Client: The target is an ABM domain-containing protein: MTNIANTPKPPYYAVVFSSTRSDVDEGYSEVATQMVALAAQQPGFLGIESARENIGITVSYWSDINAIKQWKANSEHMLAQQHGRTKWYSDFKVRIAKVERDYGTL

The starting binder is a nanobody, numbered sequentially along its chain: EVQLVESGGGLVQPGGSLTLSCAASGFTSSILLMAWYRQAPGKKRELVAGIINNGNTSYMDSVKGRFTISRDNAKNSVYLQMNSLRAEDTAVYYCAALTNAPSGKLYWGQGTLVTVSS

Modelled complex:
């Protein structure tokens, strides 16, 4: 993903996933692709953006808290099906924030 | 106007092959993900295969090794090569595209029917 999400006018919510990778890479790009597809079909999805160097940051945007709860449940269910391939991260943190204002060229 | 037009569906015998095509037109924003979904009668629509703009692909377990998704960015088109078809692959196949348009909504084609029967 190489683009800035084009969100609607606030308010809306952001889910910020910050992570560091382990040395396990097998299956990561495939599951990451599935996660984008899963998020995009969820009611309330407003956009997604990500970048990675030493630390990785993925931000998904949602219309309401119930959409985030559903996303969490669906993503956890999908990861449970990966048969132990989910050791891609050495550390991570998820933050849920309400976006009250935004501005920019988008 | 944004349009996704699928083609290539039809009737095929078990073990046969089909290539589905989807042409995207009217998009003013980058297409981040293109995907094929399918829906059999009485079933929920399910993701079959996806490809994102960096070339990474994903497949549902039951089609791995039999189906191949590919993308032609110059033509804004996505393809699904379906080999070793089985009766369980019978469904309406839908092309979908995620763009960076406001609200991040998936756009859907009208669907193309694939029937696998003797």
């Amino acid at each position: 993903m190489t683009n800035i999400a084009n969100t609607p006018k606030p308010p809306y919510y952001a889910v910020v996933f910050s992570s560091t990778r382990s040395d396990v890479d097998e299956g990561y790009s495939e599951v990451a692709t599935q996660m984008v597809a899963l998020a995009a079909q969820q009611p309330g999805f407003l956009g997604i953006e990500s970048a990675r160097e030493n630390i990785g940051i993925t931000v998904s945007y949602w219309s309401d808290i119930n959409a985030i709860k559903q996303w969490k449940a669906n993503s956890e269910h999908m990861l449970a099906q990966q048969h132990g391939r989910t050791k891609w991260y050495s550390d991570f943190k998820v933050r849920i924030a309400k976006v009250e204002r935004d501005y920019g060229t988008l | 106007e944004v349009q996704l037009v699928e083609s290539g569906g039809g009737l095929v015998q078990p073990g046969g092959s089909l290539t589905l095509s989807c042409a995207a037109s009217g998009f003013t924003s980058s297409i981040l993900l293109m995907a094929w979904y399918r829906q059999a009668p009485g079933k929920k629509r399910e993701l079959v295969a996806g490809i994102i703009n960096n070339g990474n692909t994903s497949y549902m377990d039951s089609v791995k090794g039999r189906f191949t998704i590919s993308r032609d960015n110059a033509k804004n088109s996505v393809y699904l090569q379906m080999n070793s078809l089985r009766a369980e692959d019978t469904a309406v196949y839908y092309c979908a595209a995620l763009t960076n348009a406001p609200s991040g909504k998936l756009y859907w084609g009208q669907g193309t029917l694939v029937t696998v029967s003797s």

Consultant: Every structure and outcome here is computed rather than measured.

Client: What happens to affinity when Leu32Ile + Pro102Gly is introduced into the binder?

Consultant: Predicted affinity holds steady. In CDR1, Ile32 keeps leucine's contact with target Asn3 but loses Met1, while in CDR3, Gly102 gives up proline's contact with target Asn6. Those lost contacts look dispensable. The starting binder remains the parent.

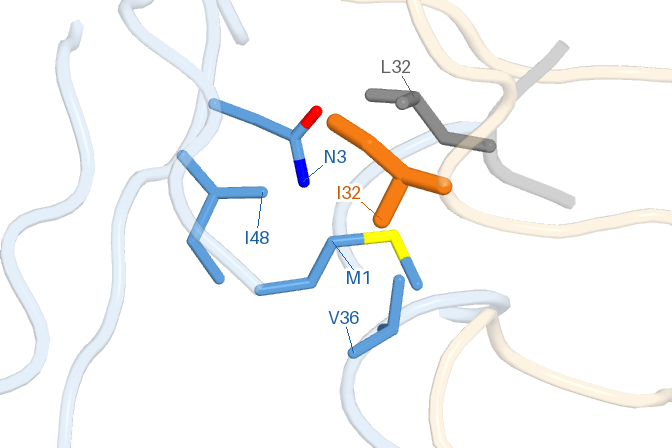
Leu32Ile near target Met1 and Asn3, with the old side chain gray, the new one orange and target residues blue. Only one of the repeated predictions is pictured each time, with dashes for its possible hydrogen bonds; the text goes by what most predictions agree on, which may be fewer bonds.

Client: Does binding survive Asn56Arg + Ser58Phe intact?

Consultant: No, it is predicted to weaken. In the parent's CDR2, Asn56 rests against target Ser29, and Ser58 lies against target Glu30 and Thr33 while hydrogen-bonding to Gln34. The bulkier pair has no reliable placement, and neither mutation can be singled out.

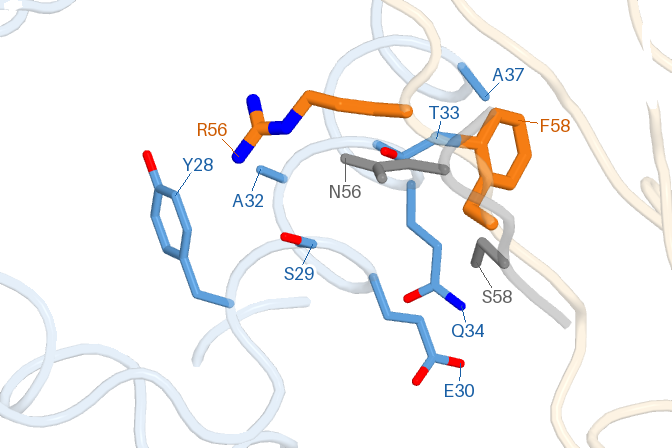
Asn56Arg + Ser58Phe beside target Ser29, Glu30, Thr33 and Gln34.

Client: How does Ala101Phe change affinity?

Consultant: It is expected to lower it sharply. Ala101 in CDR3 only grazes target Asn6, and the variant finds no convincing binding position. There may be no room for a ring.

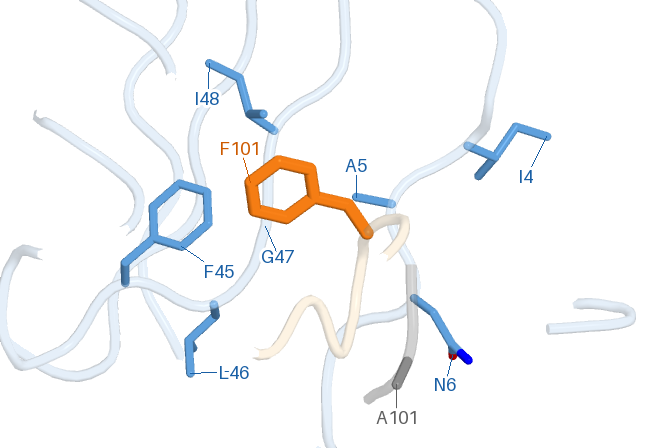
Ala101Phe laid onto the parent's pose, near target Asn6, Phe45 and Leu46.

Client: How does the Leu106Trp design bind compared with the parent?

Consultant: More weakly, by prediction. Leu106 in CDR3 leans on Ala40 and Gln41 of the target helix. Tryptophan may be too large there, though its placement is uncertain.

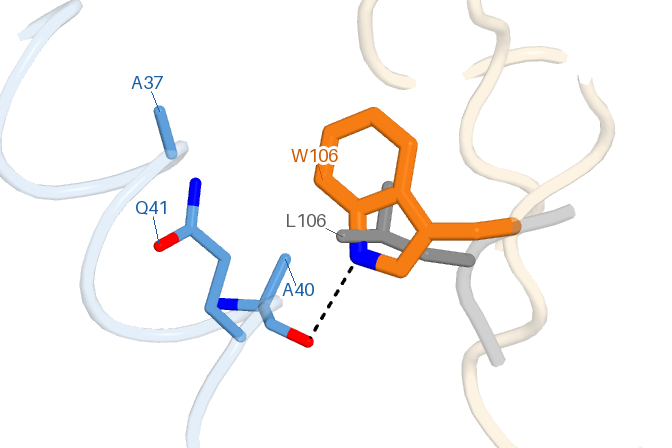
Leu106Trp beside target Ala37, Ala40 and Gln41.

Client: How does Pro102Thr affect the favorability of binding?

Consultant: It is essentially unaffected in the model, so the parent stays. Like glycine, threonine loses proline's contact with target Asn6. Binder Asn100 rearranges its hydrogen bonds to the target backbone, which may compensate.

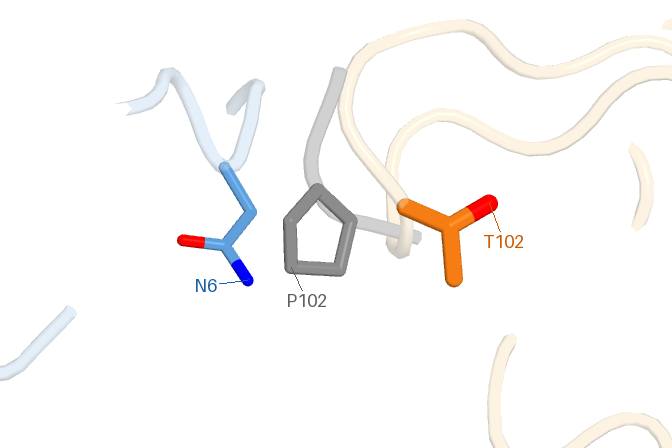
Pro102Thr beside target Asn6.

Client: Is Gly50His bad news for binding?

Consultant: Yes, the predicted loss is large. Gly50 in CDR2 just brushes target Thr33, and the histidine variant cannot be placed with confidence. Having no side chain here probably lets the helix come close.

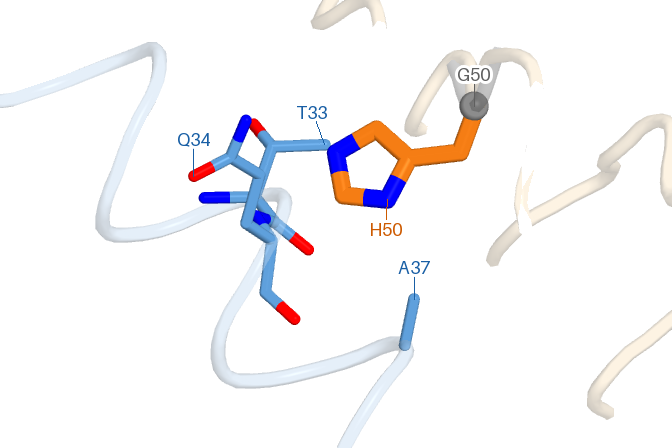
Gly50His laid onto the parent's pose, near target Thr33, Gln34 and Ala37.

Client: What happens to affinity with Leu32Tyr?

Consultant: Computed affinity falls. Binder Leu32 touches target Met1 and Asn3, whereas tyrosine yields no dependable complex. Since isoleucine is tolerated, a compact aliphatic group may fit better than a long aromatic one.

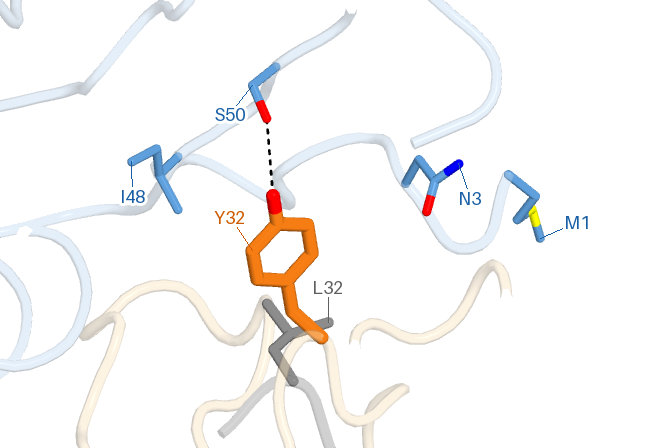
Leu32Tyr near target Met1, Asn3 and Ile48.

Client: Does binding survive Ser103Leu + Leu106Asn intact?

Consultant: Yes, it is predicted to be about the same, and the parent stays. Binder Ser103 only skims the target, while Leu103 makes a backbone-to-backbone hydrogen bond with target Phe45. Binder Asn106 loses leucine's packing against target Ala40 and Gln41. The gain and loss may cancel.

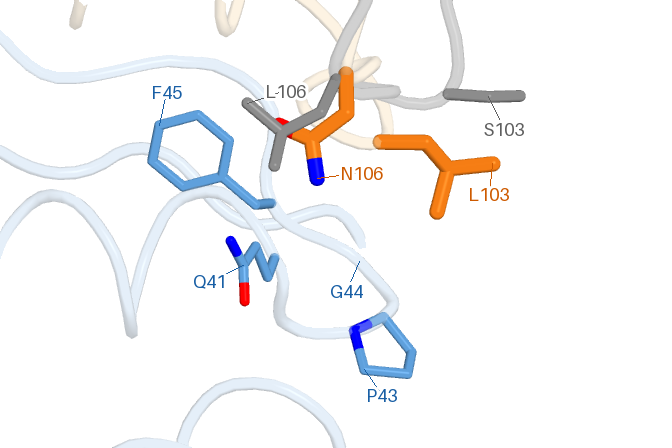
Ser103Leu + Leu106Asn near target Gln41 and Phe45, with the parent laid onto the new pose.

Client: How does Ile52Leu change affinity?

Consultant: It raises predicted affinity. In CDR2, isoleucine hardly reaches target Thr33, but leucine settles against both Thr33 and Val36. Branching farther from the backbone seems to suit this helix face. Binder Asn100 also shifts, gaining hydrogen bonds to the backbone of target Asn3 and Ile48. This design becomes the parent.

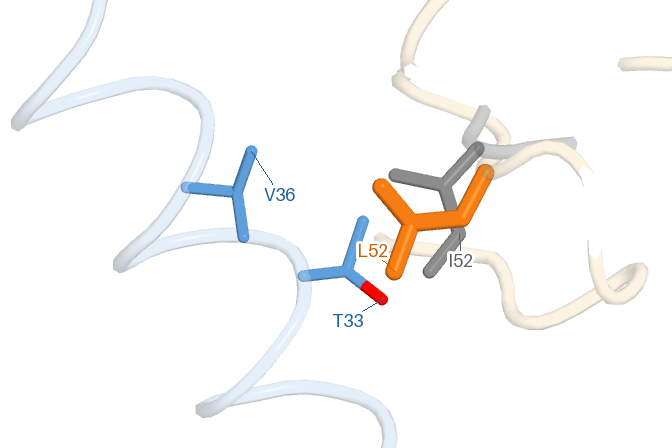
Ile52Leu beside target Thr33 and Val36.

Client: How does the Ser103Asp design bind compared with that parent?

Consultant: More weakly, in the model. Here binder Ser103 shares a backbone hydrogen bond with target Asn6. Aspartate loses it and merely grazes target Phe45 and Leu46, while binder Asn100 trades its bonds to target Asn3 and Ile48 for one to Ile4. A charge may be unwelcome beside such hydrophobic residues.

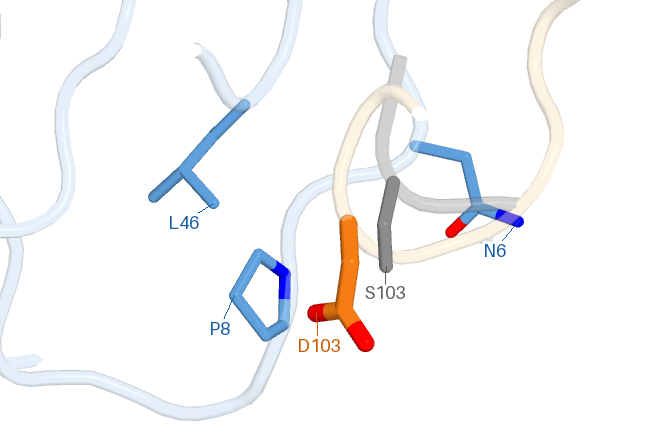
Ser103Asp near target Asn6, Pro8 and Leu46.

Client: How does Ser58Arg + Asn100Val affect the favorability of binding?

Consultant: It goes down steeply in the prediction, with no trustworthy pose. Binder Ser58 hydrogen-bonds to target Gln34, and binder Asn100 bridges the backbones of target Asn3 and Ile48. Valine's side chain cannot make those bonds, a plausible cause, although arginine may contribute.

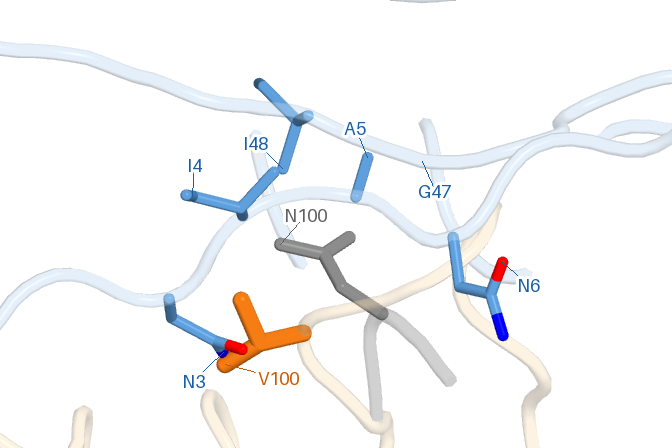
Asn100Val laid onto the parent's pose, near target Asn3, Asn6 and Ile48.

Client: Is Leu52Gln + Tyr59Phe bad news for binding?

Consultant: No, it is predicted to be good news. Binder Gln52 gives up leucine's contact with target Val36 but stays against Thr33 and adds a hydrogen bond to it, as suits an amide beside threonine. Binder residue 59 scarcely meets target Glu30 and Gln34 with either ring. Elsewhere, binder Ser30 gains a hydrogen bond to target Asn3, and binder Gly104 loses one to target Leu46. The contacts point toward glutamine without isolating it. Both mutations enter the parent.

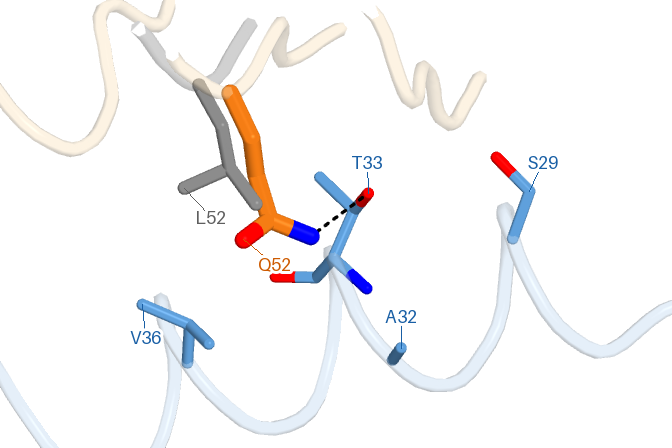
Leu52Gln near target Ser29, Thr33 and Val36.

Client: What happens to affinity with Gln52Leu + Ser58Ala?

Consultant: Modelled affinity falls. Leucine regains target Val36 but loses the hydrogen bond to Thr33. Alanine still sits against the helix but cannot bond to target Gln34 as serine does. Either polar loss could matter.

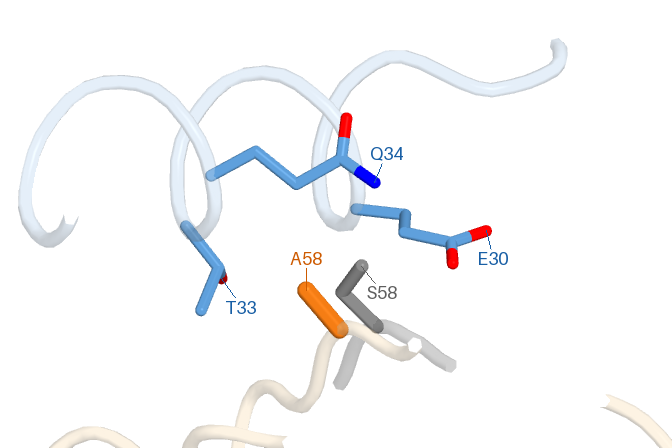
Ser58Ala beside target Glu30, Thr33 and Gln34.

Client: Does binding survive Gly104Tyr intact?

Consultant: No, it is expected to weaken greatly. Gly104 in CDR3 lightly touches target Phe45, Leu46 and Gly47, and the variant has no credible pose. Tyrosine may crowd that strand or disturb a loop shape that needs glycine.

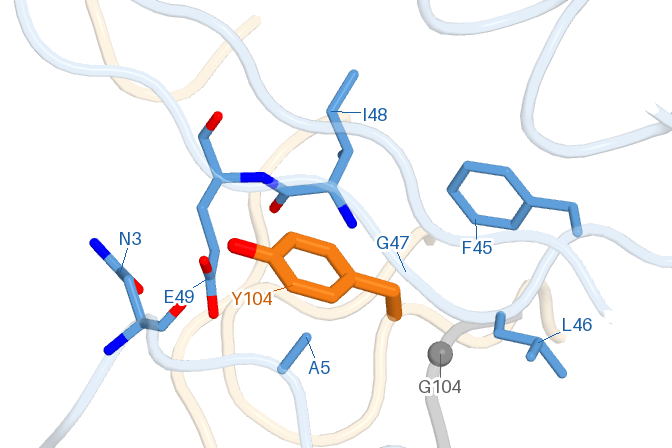
Gly104Tyr laid onto the parent's pose, near target Phe45, Leu46 and Gly47.

Client: How does Ser58Phe alone change affinity?

Consultant: It leaves predicted affinity about unchanged, so the parent keeps serine. The ring lies across target Glu30, Thr33 and Gln34, perhaps making up for the lost hydrogen bond. This casts suspicion on Asn56Arg in the earlier pair, although the parent differs.

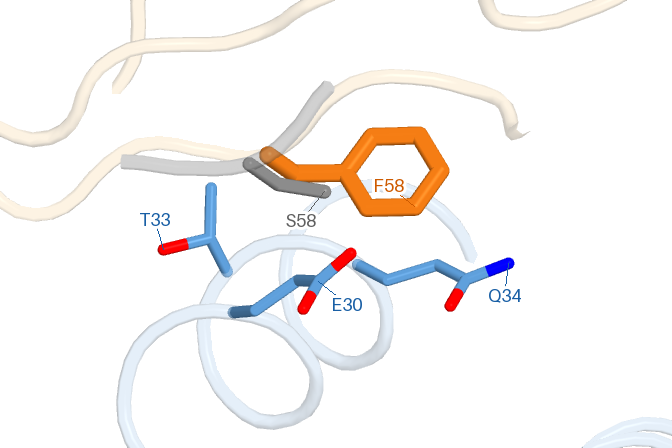
Ser58Phe beside target Glu30, Thr33 and Gln34.

Client: How does the Gln52Ile design bind compared with the parent?

Consultant: Far more weakly, by prediction. Isoleucine loses both the hydrogen bond and the packing with target Thr33. As a single mutation, it shows that glutamine is strongly favored over isoleucine here.

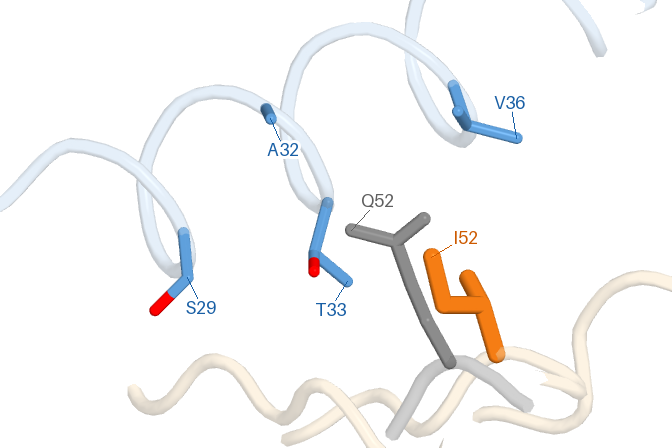
Gln52Ile near target Ser29, Thr33 and Val36.

Client: Which design is best overall?

Consultant: The one carrying Ile52Gln + Tyr59Phe. It is predicted to bind far better than the starting nanobody, with moderate confidence in its interface: EVQLVESGGGLVQPGGSLTLSCAASGFTSSILLMAWYRQAPGKKRELVAGIQNNGNTSFMDSVKGRFTISRDNAKNSVYLQMNSLRAEDTAVYYCAALTNAPSGKLYWGQGTLVTVSS

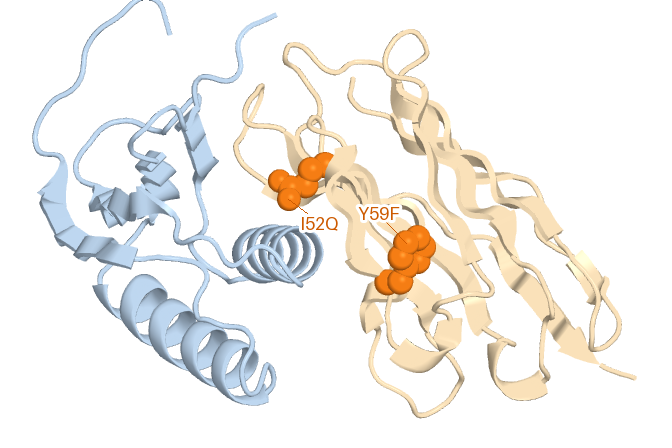
The final complex, with the target pale blue, the binder pale orange and the Ile52Gln + Tyr59Phe side chains as orange spheres.

Client: What does this target want from a binder?

Consultant: Along the target helix, the predictions favor a side chain at binder position 52 that reaches target Thr33, with hydrogen-bonding glutamine in the best design. Binder Asn56 bonds to target Ser29, and binder position 58 accepts serine or phenylalanine. Binder Leu33, Leu98 and Leu106 cover target Val36, Ala37, Ala40 and Phe45. Framework Tyr37 bonds to target Gln41, and framework Lys64 pairs with target Glu30, though neither is tested by mutation.

At the target's N-terminal loop, the predictions favor keeping binder Asn100, whose amide links that loop's backbone to target Ile48, while binder position 102 is forgiving. They also favor keeping binder Gly50, Ala101 and Gly104 small, and avoiding large aromatics at 32 and 106, aspartate at 103, isoleucine at 52 and possibly arginine at 56.